The target was TsaE from Gemmatimonadota, an ATPase involved in making the tRNA modification threonylcarbamoyladenosine. The site centred on a glycine-containing loop and the lysine-bearing helix after it, flanked by exposed aromatic residues and arginines.

Target sequence: MIRPLTQAELEAEGVALGRSLPPGTLLTFEGELGAGKTTFIKAIARGLGVAAATSPTYALVHRYRARRGPVFHLDCFRLRAPDEAADLDWEGLLGEGDAILVEWPERAGAWLPQPARRFRLHHLPDADRRGLEIV

Starting design, a helical minibinder of 82 residues: MSLRERVKAIMSEEYKREHFRLLREGDVDGAVAFARRLMRQYRVSVDDALEVLSYMFYENREEAGGERGERVLDAVMERMSQ

This is the structural model for those sequences.
Amino acid sequence: MIRPLTQAELEAEGVALGRSLPPGTLLTFEGELGAGKTTFIKAIARGLGVAAATSPTYALVHRYRARRGPVFHLDCFRLRAPDEAADLDWEGLLGEGDAILVEWPERAGAWLPQPARRFRLHHLPDADRRGLEIV
Amino acid sequence: MSLRERVKAIMSEEYKREHFRLLREGDVDGAVAFARRLMRQYRVSVDDALEVLSYMFYENREEAGGERGERVLDAVMERMSQ
Repeated sequence: MIRPLTQAELEAEGVALGRSLPPGTLLTFEGELGAGKTTFIKAIARGLGVAAATSPTYALVHRYRARRGPVFHLDCFRLRAPDEAADLDWEGLLGEGDAILVEWPERAGAWLPQPARRFRLHHLPDADRRGLEIV
Repeated sequence: MSLRERVKAIMSEEYKREHFRLLREGDVDGAVAFARRLMRQYRVSVDDALEVLSYMFYENREEAGGERGERVLDAVMERMSQ
């Protein structure tokens, strides 16, 4: 089911999700360009206690400080090929991270660990809403 | 205009050429101003604008200035993040 949400509603949903997320959870975020993936991810991070969920600086893996442990945000769109995902320390990330939030998971191919939940963001005909789907 | 249509407009050939020129020239201030202009004109969030501009770079890495262009893009993203 695709839930239509404004920007503010998507952010509120993300914060609520972050507050309830079990430690060590890996989530993935699929969807078209501009459909709200990064907005949702930053909101989840805020719910996990990240004080300023800024866009990652020039790295594939971004580490944020948070109250229960680090939150990792991976932007897999930066991968030139899935084989570069083989060079990531997935086991280390899963062992250390309070949450691992993977944007563009399809770019990681078979190297991506099994996520606890998969989200897809959708464009909708509405000028101000996007769709949120748990896949 | 739907969000999809606004995102497609940002990806026009005219905007793509300006984006890539700024990256190739190392013009971080200009690239930030360009991104902010697109945000205002098309009423898109900073995150959506940066996602689209990053997409265009990585799909056209060589034309957009390669490693130098990537460093400029990363600086833009850092500057525009809170």

Every complex here was modelled, so structures and binding outcomes alike are predictions, not measurements.

Binder helices 1 and 4 surrounded the target's Leu33, while helices 4 and 5 reached its Phe77, Arg78 and Tyr58. Each mutant was compared with its parent, the best design up to that point.

## Mutant 1: D47A+E59D

The verdict on D47A+E59D was greatly reduced predicted binding. On binder helix 4, Asp47 had lain against target Thr38 and formed a salt bridge with Lys42, while Glu59 rested on target Phe77. The mutant could not be placed reliably. Alanine removed a charge and aspartate shortened a side chain, and either might have been responsible. The parent stayed.

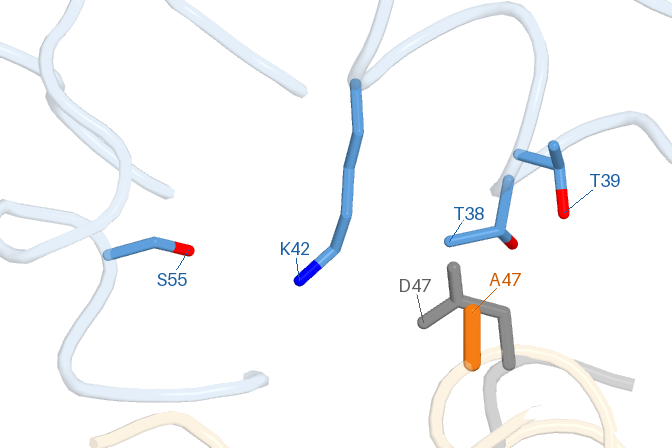
D47A near target Thr38, Thr39 and Lys42, with the old side chain gray, the new one orange and target residues blue. Dashes in these pictures mark polar contacts in a single prediction; the text counts only contacts that most of the models share.

## Mutant 2: M77H

Against the parent, M77H was predicted to be about equivalent. Met77, on binder helix 5, had only grazed target Arg78, whereas histidine leaned on target Thr57 and hydrogen-bonded to it. That bond may merely have repaid the cost of taking polar groups out of water. The mutation was not kept.

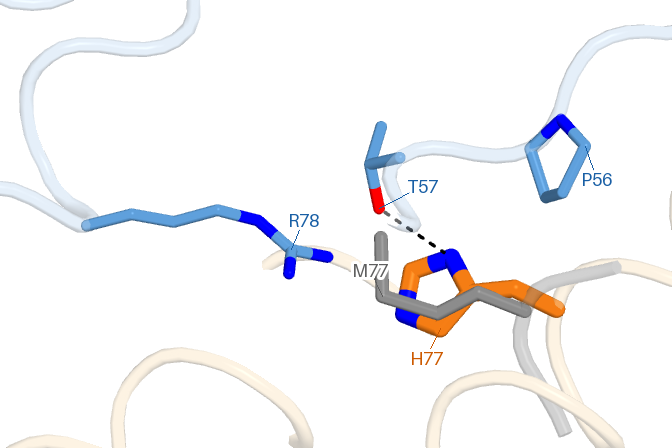
M77H beside target Pro56, Thr57 and Arg78.

## Mutant 3: D74L+M77F

Engineered into the parent, D74L+M77F loosened modelled binding. Both new helix 5 side chains lay against target Tyr58, but the salt bridge from binder Asp74 to target Arg78 was gone. Extra hydrophobic contact probably failed to make up for the charge pair, although neither mutation was tested alone. Both were dropped.

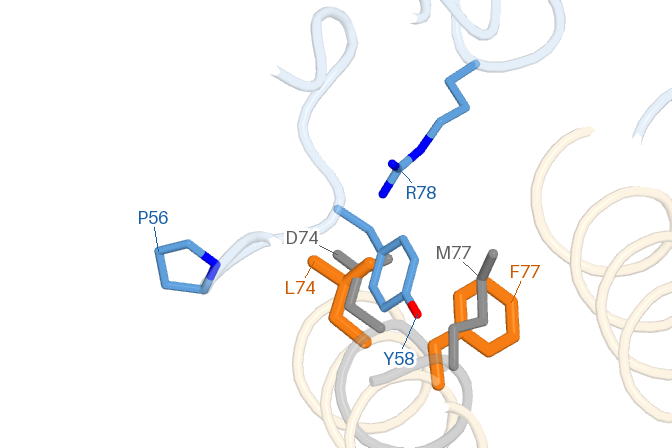
D74L+M77F with target Pro56, Tyr58 and Arg78.

## Mutant 4: R6L

Given R6L, the model expected diminished binding. Arg6, on binder helix 1, had hydrogen-bonded to the backbone of target Ala127, and with leucine no dependable arrangement of the complex emerged. Losing that bond, or the positive charge, was a plausible cause. Arginine stayed.

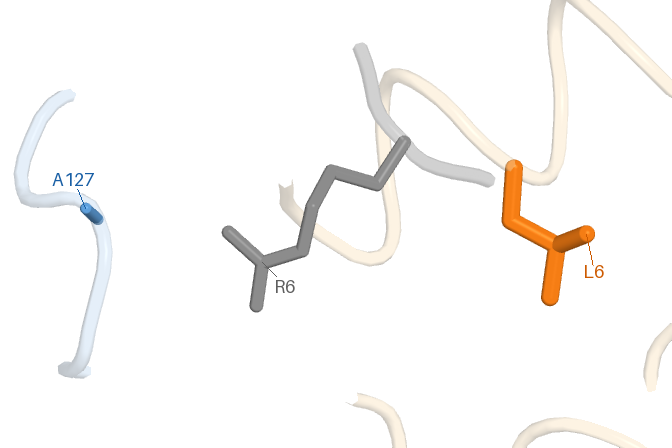
R6L laid onto the parent's pose, near target Ala127.

## Mutant 5: L3A+E51I

For L3A+E51I, the computed verdict was much weaker binding. Binder Leu3, on helix 1, had rested on target His123. Binder Glu51, on helix 4, had touched target Leu33, hydrogen-bonded to the Gly34 backbone and paired with Lys37. Isoleucine could supply neither polar interaction, but with two mutations and an uncertain placement, the loss could not be assigned. The pair was discarded.

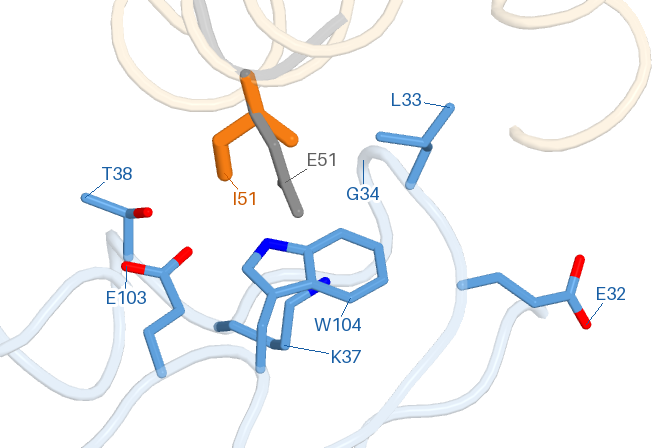
E51I laid onto the parent's pose, among target Leu33, Gly34, Lys37 and Glu103.

## Mutant 6: L3H

L3H came out roughly level with the parent in predicted binding. Histidine exchanged leucine's steady contact with target His123 for glancing ones with Gly34, His123 and Ala127. Elsewhere, binder Arg61 settled against target Arg80. These small shifts may have cancelled out, and leucine was retained.

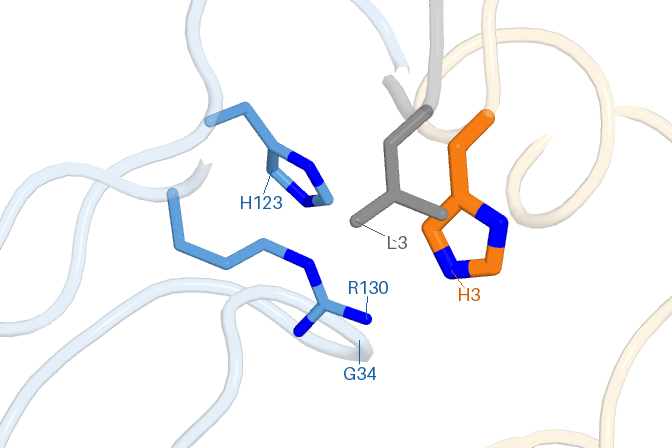
L3H near target Gly34, His123 and Arg130.

## Mutant 7: E51Y

Built into the parent, E51Y sharply loosened predicted binding and left the binder without a convincing position. Glutamate had sat near a like charge, target Glu103, yet its bonds to target Lys37 and Gly34 apparently outweighed any repulsion. A lysine beside a backbone amide generally suits a carboxylate better than a bulky, neutral ring. Glutamate stayed.

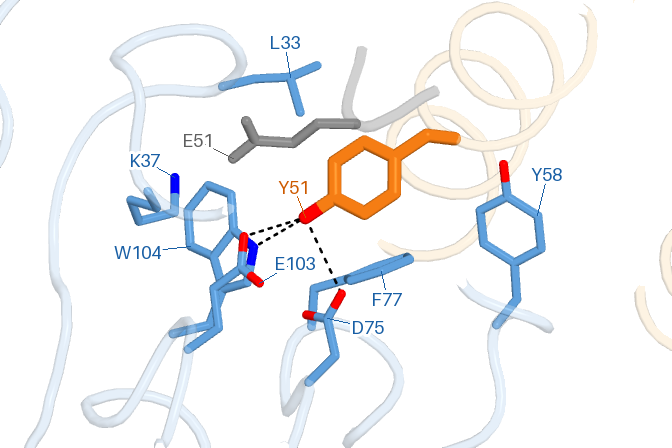
E51Y among target Leu33, Lys37, Phe77 and Glu103.

## Mutant 8: S45N

With S45N, the model expected improved binding. Ser45, in a binder loop, had scarcely reached target Gln7 and Thr39. Asparagine hydrogen-bonded to both and nestled against Gln7, probably because its longer side chain ends in an amide that can both donate and accept. Binder Glu51 lost its bond to the target Gly34 backbone, but the mutant still became the parent.

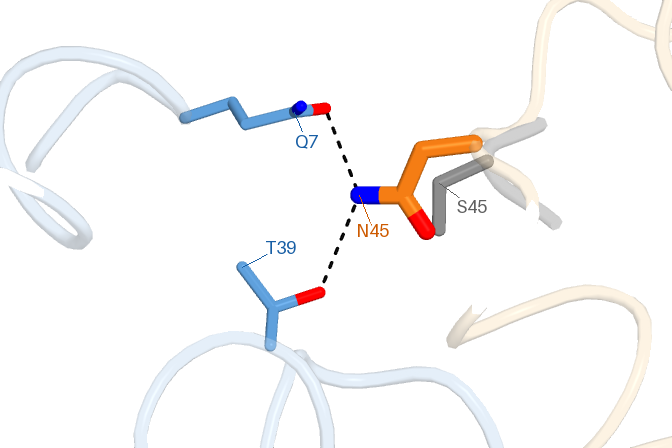
S45N with target Gln7 and Thr39.

## Mutant 9: M77H

The verdict on M77H in this parent was essentially unchanged predicted binding. Histidine, like methionine, only brushed target Arg78, and the earlier bond to target Thr57 did not appear. Methionine remained.

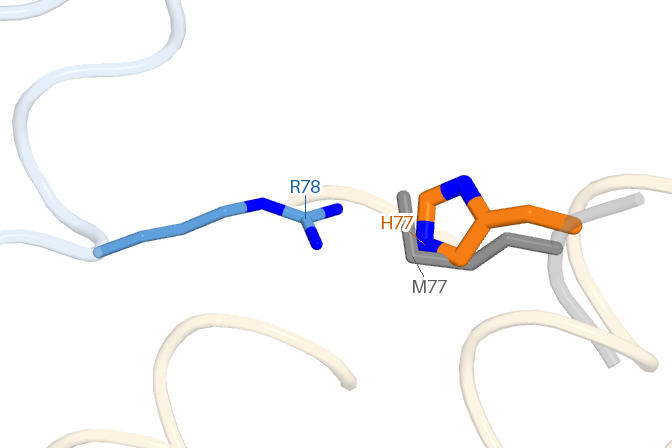
M77H beside target Arg78.

## Mutant 10: L3Q

Compared with the parent, L3Q was predicted to bind better. Glutamine kept the contact with target His123 and added a hydrogen bond to the Gly34 backbone, suggesting a useful combination of length and a polar tip.

The effects spread. Binder Asp47 gained a hydrogen bond to target Thr39, and binder Glu51 regained its bond to Gly34. Meanwhile, binder Arg6 lost its bond to target Ala127, and binder Asn45 its packing against target Gln7. L3Q was carried forward with S45N.

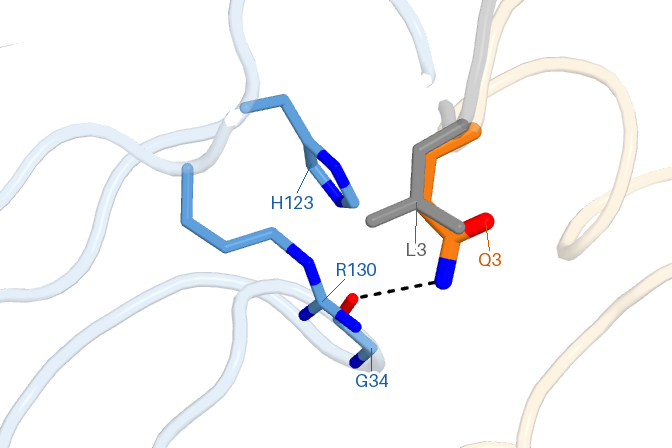
L3Q near target Gly34, His123 and Arg130.

## Mutant 11: Q3M+E78V

Introduced together, Q3M+E78V roughly preserved modelled binding. Methionine still lay against target His123 but gave up the Gly34 bond. Binder position 78, on helix 5, made no lasting target contact as either residue. The bond may have been dispensable given a long side chain, or valine may have offset its loss. Neither mutation was kept here.

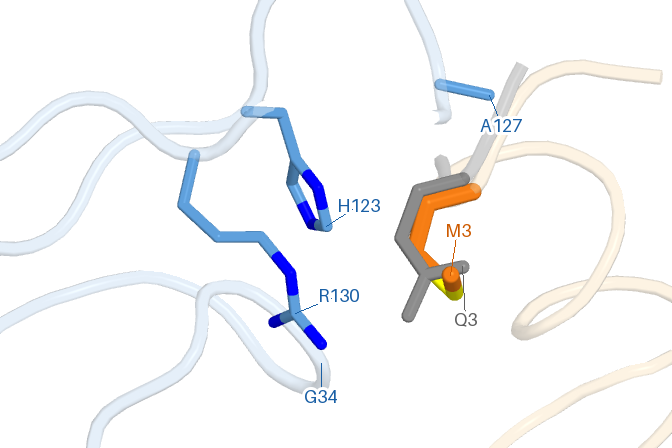
Q3M among target Gly34, His123, Ala127 and Arg130.

## Mutant 12: M77H

Given M77H in the parent carrying L3Q and S45N, the model expected largely unaltered binding. Both side chains merely skimmed target Arg78, consistent with a peripheral position. The parent stood.

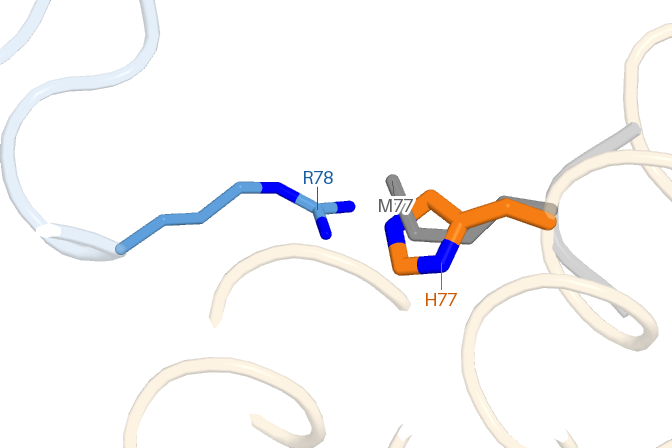
M77H with target Arg78.

## Mutant 13: Q3T

The computed verdict on Q3T was reduced binding. Threonine hydrogen-bonded to target His123 and touched Ala127, but lost the Gly34 bond. Binder Arg4 gained a backbone hydrogen bond with His123, while binder Arg61 lost its bond to the target Arg78 backbone. The short, branched side chain may have shifted how the binder sat. Glutamine stayed.

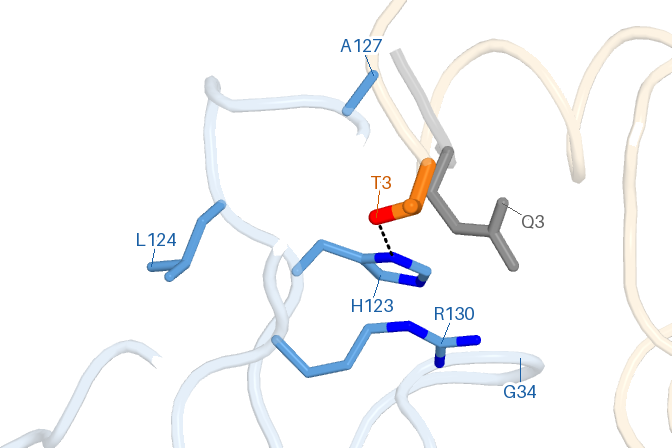
Q3T near target Gly34, His123 and Ala127.

## Mutant 14: R6M+N45Q

Against the parent, R6M+N45Q was predicted to bind far worse, with no trustworthy placement. Binder Arg6 had by then only a faint contact with target Ala127, whereas binder Asn45 bonded to target Gln7 and Thr39. Glutamine's extra carbon could have misplaced the amide, but removing arginine had also hurt before, so the cause remained open. Both were rejected.

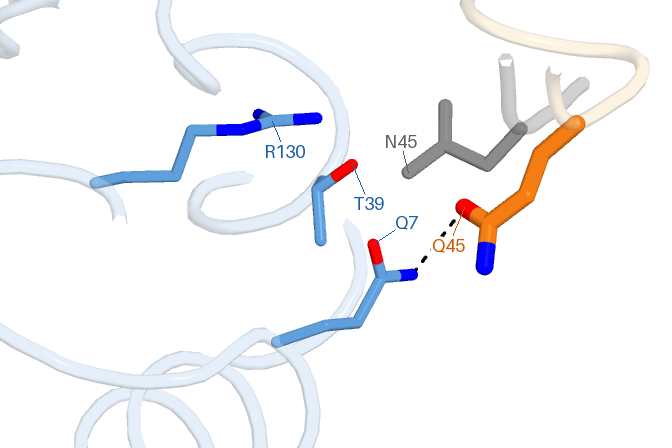
N45Q with target Gln7, Thr39 and Arg130.

## Mutant 15: E78V+S81N

Engineered into binder helix 5, E78V+S81N tightened predicted binding. Asn81 hydrogen-bonded to target Lys42, which serine had hardly reached. Val78 lightly touched target Pro56 and Tyr58, where glutamate had made no steady contact. The new bond was an appealing explanation, but no mutant isolated either mutation. Both entered the parent.

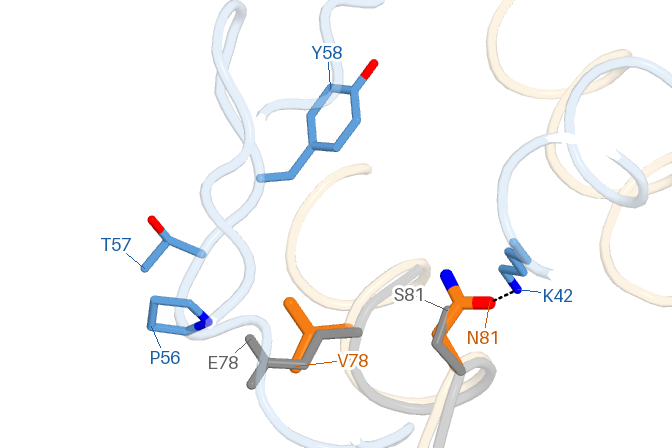
E78V+S81N beside target Lys42, Pro56 and Tyr58.

## Mutant 16: R6K

With R6K, the model expected about the same binding. Lysine lost even arginine's faint contact with target Ala127. Set beside R6L in an earlier parent, this hinted that charge or polarity mattered more here than direct contact. Arginine was retained.

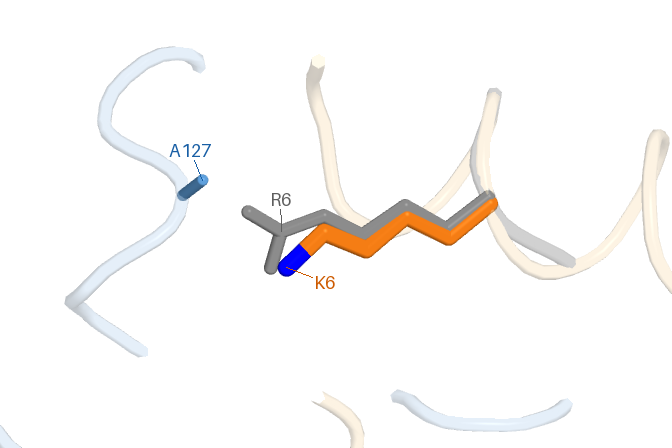
R6K near target Ala127.

## The best design

The best design combined L3Q+S45N+E78V+S81N. Its interface was modelled with confidence, and its predicted binding ranked far above the start's.

Final sequence: MSQRERVKAIMSEEYKREHFRLLREGDVDGAVAFARRLMRQYRVNVDDALEVLSYMFYENREEAGGERGERVLDAVMVRMNQ

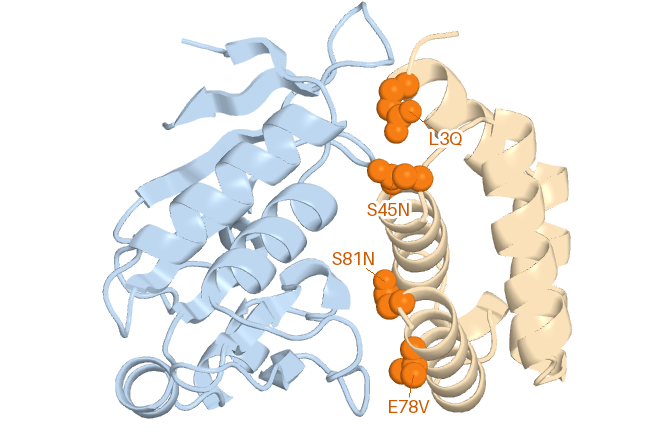
The final complex, with the target pale blue, the binder pale orange and side chains differing from the start as orange spheres.

## What this target wanted

The predictions favored acidic binder residues facing the target's positive charges: Glu51 at Lys37 most clearly, and probably Asp47 at Lys42 and Asp74 at Arg78. Binder Val7, Met11, Tyr55 and Tyr58 covered the target's hydrophobic Leu33 and Phe77, while binder Arg4, Asp48 and Glu70 added salt bridges, though none of these seven was varied.

Around that core, the predictions favored amides of suitable reach: binder Gln3 at target Gly34 and His123, Asn45 at target Gln7 and Thr39, and Asn81, accompanied by Val78, at target Lys42. Binder position 6 did best with a positive side chain, and position 77 tolerated histidine without benefit. The predictions argued against tyrosine at binder position 51, threonine at 3 and leucine at 6, and, less certainly, against lengthening Asn45 or trading salt bridges for hydrophobic contact.